# Shaping a minibinder against a Nudix hydrolase domain

The starting design was a helical minibinder of 74 residues, modelled against a largely loop-built surface of its target, a Nudix hydrolase domain-containing protein. Structures and outcomes alike were computed, not measured in an assay.

Target sequence: MIYKSPKLTADCVIFKDGGLVLIKRDKYPFEGSCALPGGFVEYGETVEQACTREVKEETGLDISELELIGVYSEPDRDPRGHTVTVAFLAGSVSGEQKAGDDAREVEVVRDWQDLKLAFDHNKIVDEAWKIFKGKSNGN

Starting binder: YSEDDYPELFDELTPEENRILNAAFNVLMAEKERVAASGGPTPEDIRIIAMLKEIVYVLQRIFVRNAARRREAQ

Backbone model:
């Protein structure tokens, strides 16, 4: 049985230093918009491993204690083709975001509620914020 | 096989291909935002958005195929 399947990505919400860690996109689609760090899951790794790897590659940050926010699977969420993402909230983050040899435009944005993010990432961040605030207030 | 199955080829577009595709996509997105703000969609809004989607799709197919040809010529 041969069948076509959607591509799989993992994306991560990281709250650090009172802001949201974002990457500024430099290519189609959503060029010039900010997006969550993340990327494609490679064969042979878990979604958590992909999330941690992509965050390290794109931001230089080390993350752990990932909490599942949800799965975002609208067929047209990515105009390049059918892509499903597994979204995580980082429970712990360490290191400093870096401008290395291949550094992305990494930003820690405090007023993220006012930004229109790429893809469906505003929806993901809104859900992550509810989880994050619940931990802060209702321990 | 399909060009739709190679999303990584979008990273191999030329700067001109990338600019053209972003421009077409931005027109589509602006029209969708106008429709949402106006309380739409009307039947005409649906038709216009469908046409813009097709334009973006055709450009994607052409540029991804060109990128694939460039990769194989390497």

In the binder's first helix, P7 rested on target K7 and F40, and F10 on target Y28 and R80. The second helix brought N18, L21, N22 and F25 against the target loop from K27 to E31, while its E33 paired with target K116. From the third helix, Q60 hydrogen-bonded to target Y28 and the backbone of P79.

A script chose the mutations, all in the binder, building each candidate on the best design so far.

## 1. F10P

In simulations of the complex, the F10P variant was predicted to bind less favorably than the starting design. Proline kept none of the ring's packing on target Y28 and R80, and binder P7 also left target K7 and F40. A helix-breaking residue here probably unsettled the whole patch.

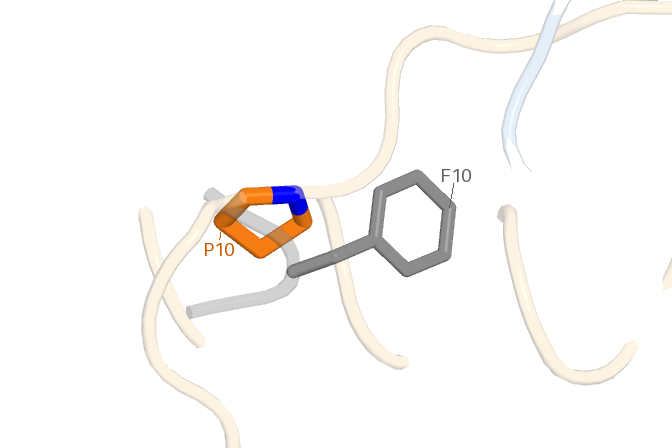
F10P, with the old binder laid onto the new pose and no target residue near enough to draw; close-ups show old side chains gray, new ones orange and target residues blue. Throughout, dashed lines are the polar contacts of just the one model drawn; the text counts only contacts that most of the models share.

## 2. D5E and F10H

With D5E and F10H in place, predicted binding was weaker than for the starting design. Binder E5 made a backbone hydrogen bond to target K7, and H10 still lay against target Y28 and R80. Histidine's smaller, more polar ring may have packed less well, but the mutations were not separated.

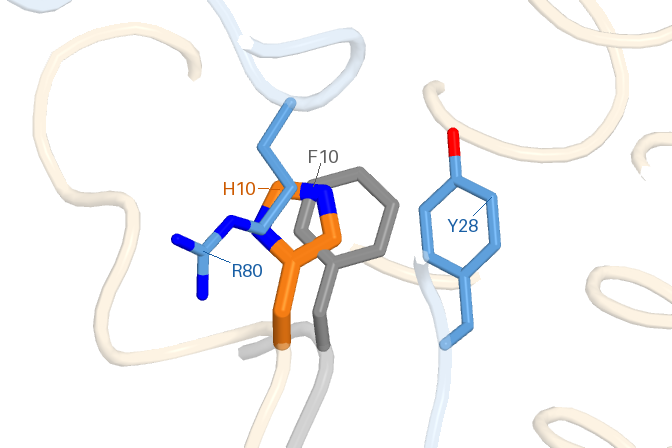
F10H beside target Y28 and R80.

## 3. D11F

D11F left computed binding about as it was. The aspartate had only grazed target K27, and the phenylalanine only grazed target R80, which suggests a position on the fringe of the interface.

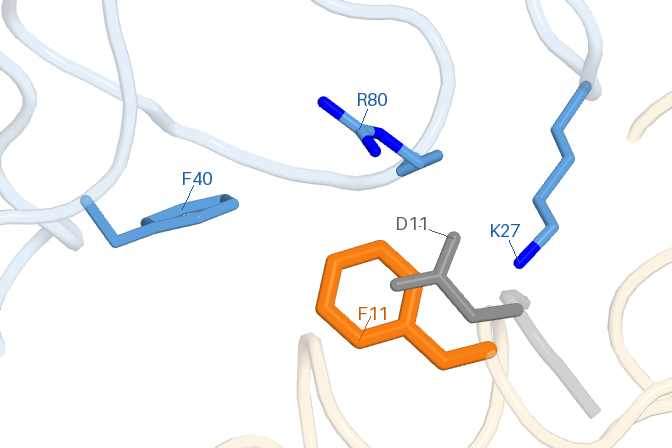
D11F with target K27, F40 and R80.

## 4. D5P and F25M

The variant with D5P and F25M was expected to bind less tightly than the starting design. Binder M25 kept the packing on target Y28, F30 and P79, position 5 remained marginal, and binder K32 gained a salt bridge to target D76. These contacts did not explain the decline.

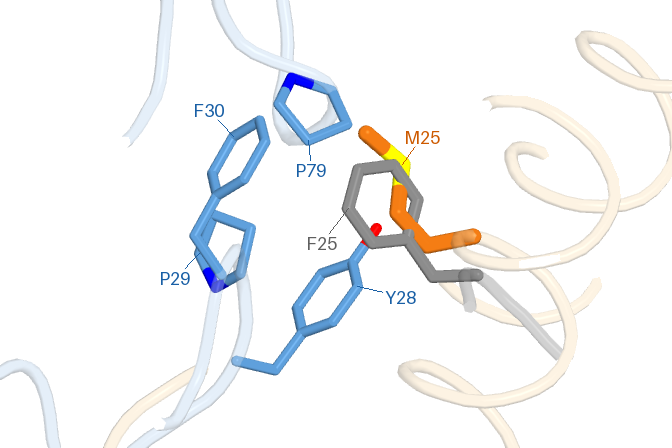
F25M among target Y28, P29, F30 and P79.

## 5. P7Y

The P7Y variant was modelled to bind more favorably and became the best design so far. Tyrosine kept proline's contacts with target K7 and F40 and extended to R80 and T83. Nearby, binder Y6 now packed on target R80 and hydrogen-bonded to its backbone, while binder E3 settled against target K7. The large ring apparently filled space that proline could not reach.

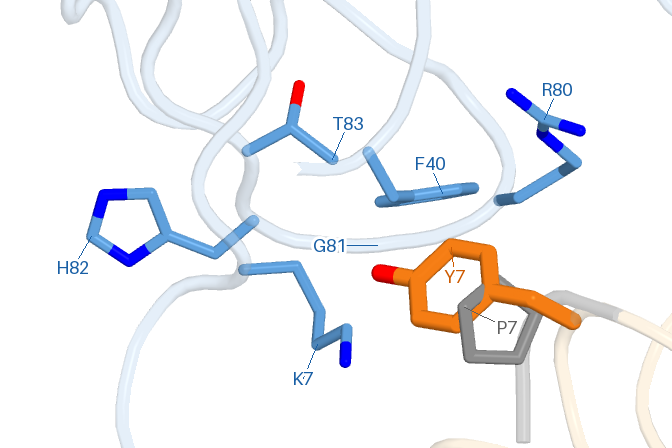
P7Y among target K7, F40, R80, G81, H82 and T83.

## 6. L21A

With L21A in place, predicted binding was about the same as for the best design so far. Alanine still touched target Y28, and binder N22 added a hydrogen bond to the backbone of target E31. Leucine's extra bulk seemed dispensable, though the design retained it.

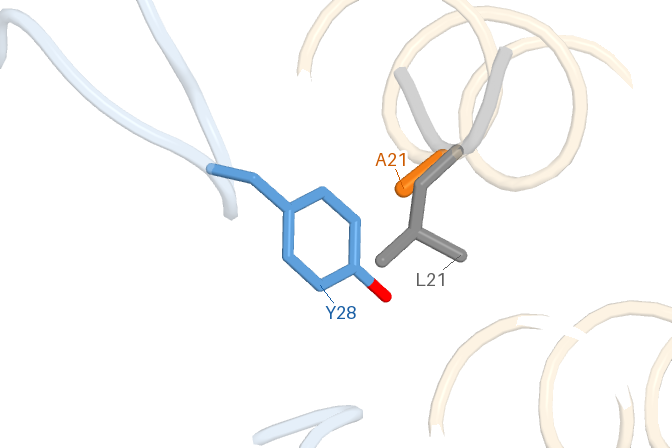
L21A next to target Y28.

## 7. F10V and F25S

Together, F10V and F25S greatly weakened computed binding. Binder V10 still reached target Y28 and R80, but S25 kept only Y28, giving up F30 and P79. Binder N18 lost its hydrogen bond to target E31, although N22 gained one to that residue's backbone and M29 met target F30. Removing both rings plausibly thinned the packing around target Y28, but neither mutation could be blamed individually.

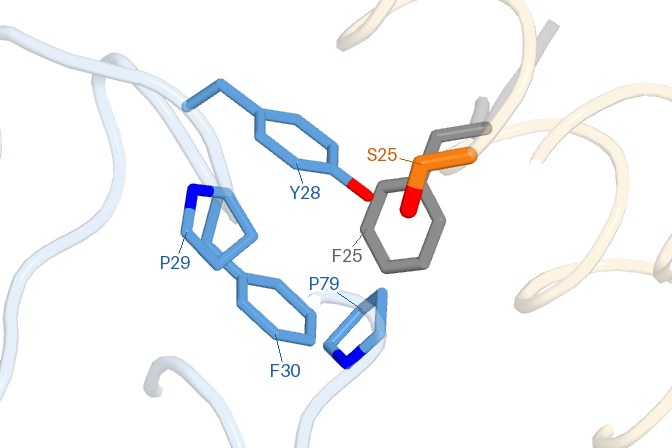
F25S with target Y28, P29, F30 and P79.

## 8. Q60S

The Q60S variant was expected to bind less tightly than the best design so far. Glutamine had linked target Y28 to the backbone of P79 through hydrogen bonds. Serine, probably too short to span that gap, made no lasting contact. Binder Y6 also stopped packing on target R80, though Y7 picked up target G81.

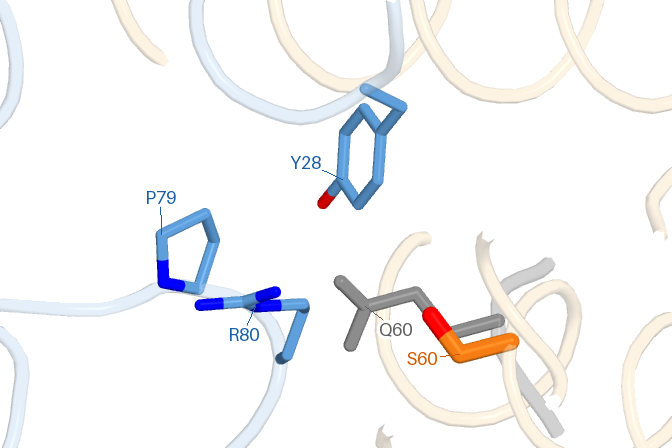
Q60S near target Y28, P79 and R80.

## 9. Y7L and N22L

The variant with Y7L and N22L was predicted to bind far less favorably than the best design so far. No reliable pose emerged, so new contacts could not be read. The mutations removed both the ring lying on target K7, F40, R80 and T83 and an amide bonded to target E31; either loss could have mattered.

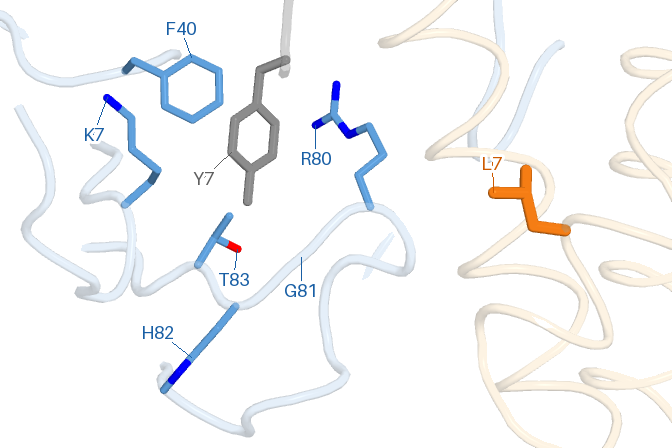
Y7L laid onto the earlier design's pose, with target K7, F40, R80, G81, H82 and T83.

## 10. E3R, D11L and L21Y

With E3R, D11L and L21Y in place, predicted binding was much weaker, and the binder's placement was uncertain. Arginine put a positive charge where E3 had met target K7. Leucine removed a salt bridge that binder D11 had by then formed with target K27, and tyrosine added bulk beside target Y28. Repulsion or crowding was plausible, but unconfirmed.

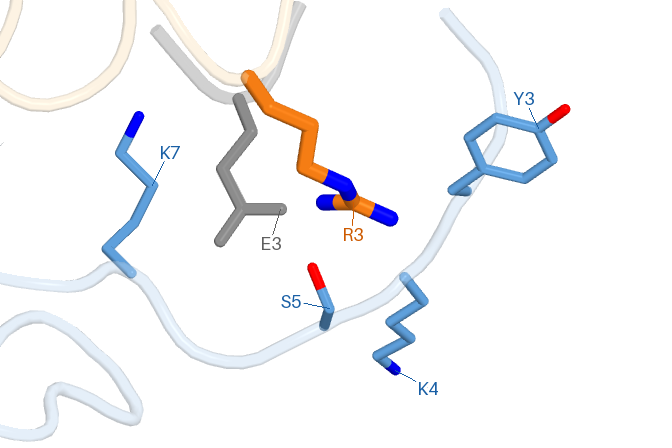
E3R laid onto the earlier design's pose, with target Y3, K4, S5 and K7.

## 11. Y6E, Y7Q and L21I

Y6E, Y7Q and L21I together sharply weakened modelled binding. Binder E6 lost its hold on target R80. Binder Q7 hydrogen-bonded to target T83 but no longer covered F40, while I21 stayed on target Y28. Binder E3 shifted to pair with target K4, and salt bridges from binder D4 and K53 to target K7 and D76, respectively, disappeared. Losing the adjacent tyrosines was a likely cause, though not an isolated one.

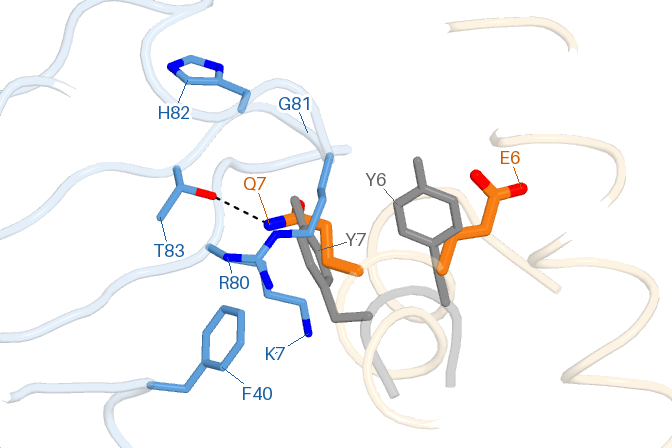
Y7Q and Y6E with target K7, F40, R80, G81, H82 and T83.

## 12. Y1M and E3Q

The variant with Y1M and E3Q was expected to bind more tightly, and both mutations were carried forward. Binder Y1 had made no stable contact, whereas methionine packed on the target's own M1 and formed a backbone hydrogen bond with target Y3. Binder Q3 stayed on target K7 and hydrogen-bonded to the backbone of S5; it and binder Y6 also packed on target Y3. Together, the mutations seemed to extend the interface along the target's N-terminus.

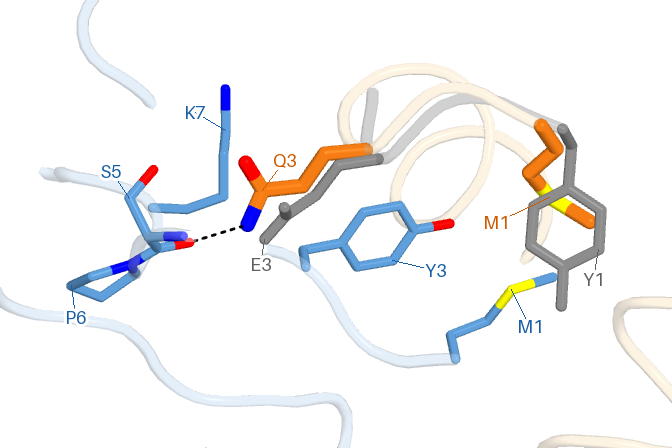
E3Q and Y1M along target M1, Y3, S5, P6 and K7.

## 13. T14S, F25H and Q60N

In simulations, the variant with T14S, F25H and Q60N was predicted to bind more favorably, and it became the best design so far. Binder position 14 stayed clear of the target, and H25 preserved the packing on target Y28, F30 and P79. Binder N60 no longer packed on target Y28 but kept the hydrogen bonds to it and to the P79 backbone. Elsewhere, binder M29 met target F30, K32 formed a salt bridge with target D76, and K53 packed on that aspartate. The helices may have seated better, but no single mutation could claim the gain.

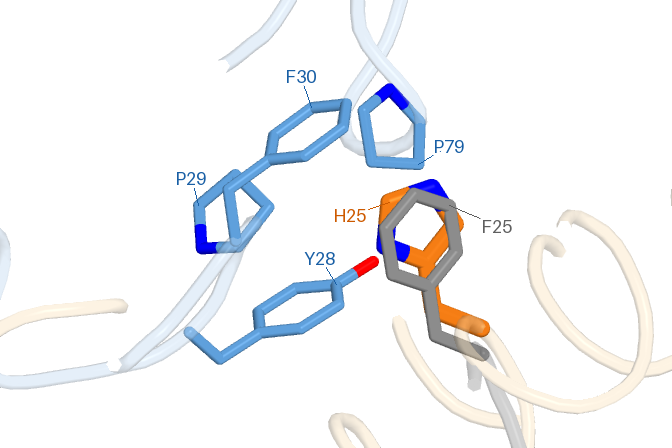
F25H among target Y28, P29, F30 and P79.

## 14. H25R

With H25R in place, predicted binding was far weaker than for the best design so far. Arginine touched the same target residues, Y28, F30 and P79, yet binder N18 lost its hydrogen bond to target E31 and M29 left target F30. A long, charged side chain probably fitted poorly among these rings and disturbed its neighbors.

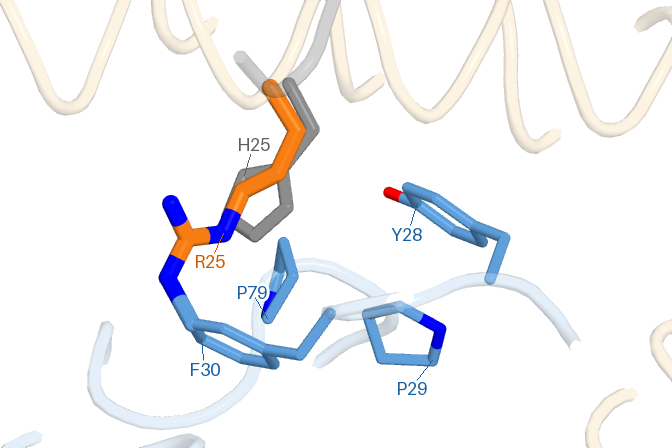
H25R with target Y28, P29, F30 and P79.

## 15. H25S

H25S left computed binding essentially unchanged, and histidine was retained. Serine touched only target P79, while binder N22 gained a hydrogen bond to the backbone of target E31, perhaps compensating. A ring at binder position 25 was thus unnecessary here. That cast suspicion on F10V in candidate 7, although the surrounding sequence had since changed.

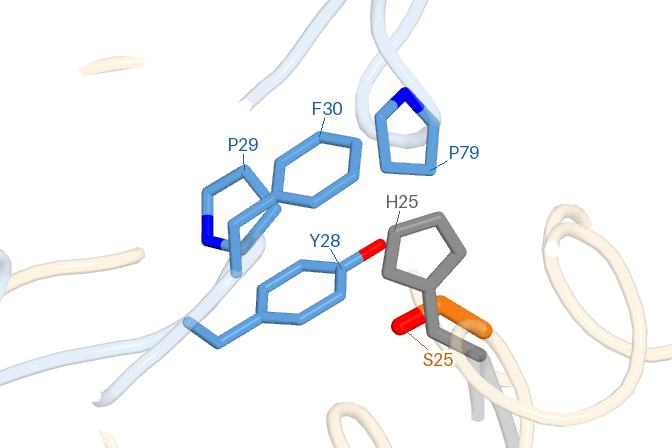
H25S with target Y28, P29, F30 and P79.

## 16. D11E, L21M and N60F

The variant with D11E, L21M and N60F was expected to bind far less tightly than the best design so far. Binder E11 remained peripheral, and M21 stayed on target Y28. Binder F60 packed on target Y28 and R80 but could not make asparagine's hydrogen bonds. Binder Y7 and F10 gained contacts with target H82 and F40, respectively, while the binder's first three residues let go of target Y3. Bulk replacing a polar link may have shifted the pose, though the mutations were not separated.

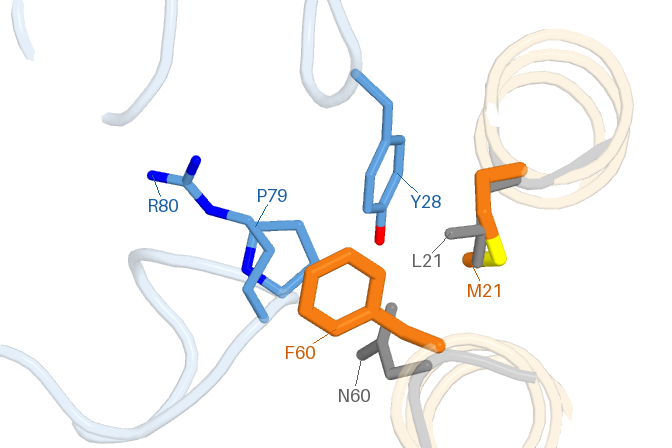
N60F and L21M with target Y28, P79 and R80.

## 17. D4Q, D11W and N60Y

The variant with D4Q, D11W and N60Y was modelled to bind far less favorably, and it yielded no trustworthy pose. D4Q removed the charge paired with target K7, D11W put a large ring at the fringe, and N60Y replaced the compact amide beside target Y28 and P79. Their separate effects remained unknown.

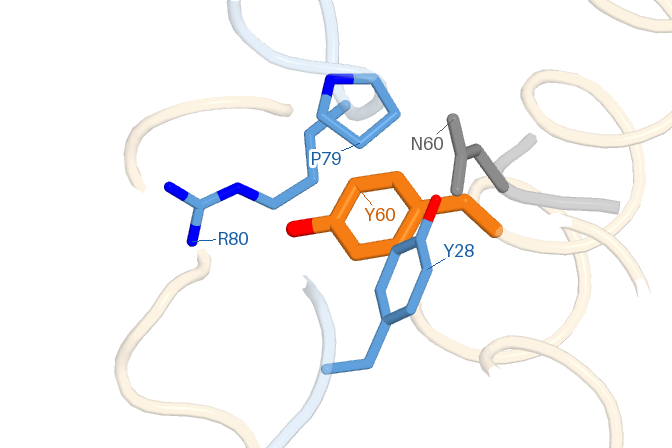
N60Y beside target Y28, P79 and R80.

## What this target wants

The best design overall was candidate 13, carrying Y1M, E3Q, P7Y, T14S, F25H and Q60N. Its interface was confidently modelled, and its predicted binding was far stronger than at the start.

Final binder: MSQDDYYELFDELSPEENRILNAAHNVLMAEKERVAASGGPTPEDIRIIAMLKEIVYVLNRIFVRNAARRREAQ

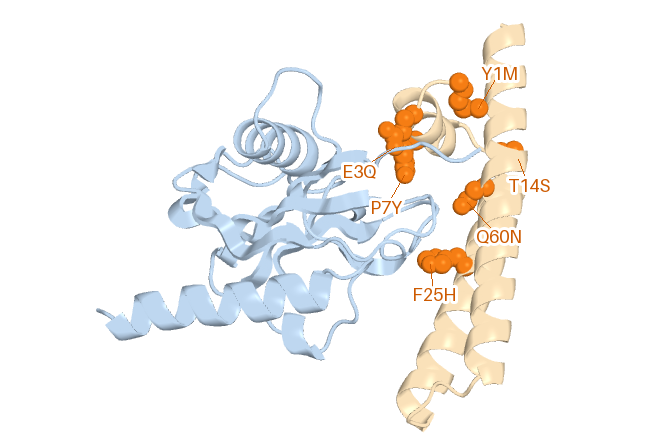
The final complex, with the target pale blue, the binder pale orange and side chains differing from the start as orange spheres.

The predictions favored aromatic residues in the binder's first helix: tyrosine at 7, covering target K7, F40, R80 and T83, and phenylalanine at 10, against target Y28 and R80. At binder position 60 they favored an amide able to bond with target Y28 and the P79 backbone. Binder M1 and Q3 helped as a pair along the target's N-terminus.

Support came from binder Y6 on target Y3 and R80, the binder amides N18 and N22 at target E31, and salt bridges from binder D4 to target K7, K32 and K53 to target D76, and E33 to target K116. None of these was tested alone. Binder position 21 tolerated alanine, 11 phenylalanine and 25 serine.

The predictions argued against proline at binder position 10, arginine at 25 and serine at 60. Less conclusively, because other mutations came with them, they also disfavored aromatic rings at 60 and smaller replacements for the rings at 6, 7 and 10.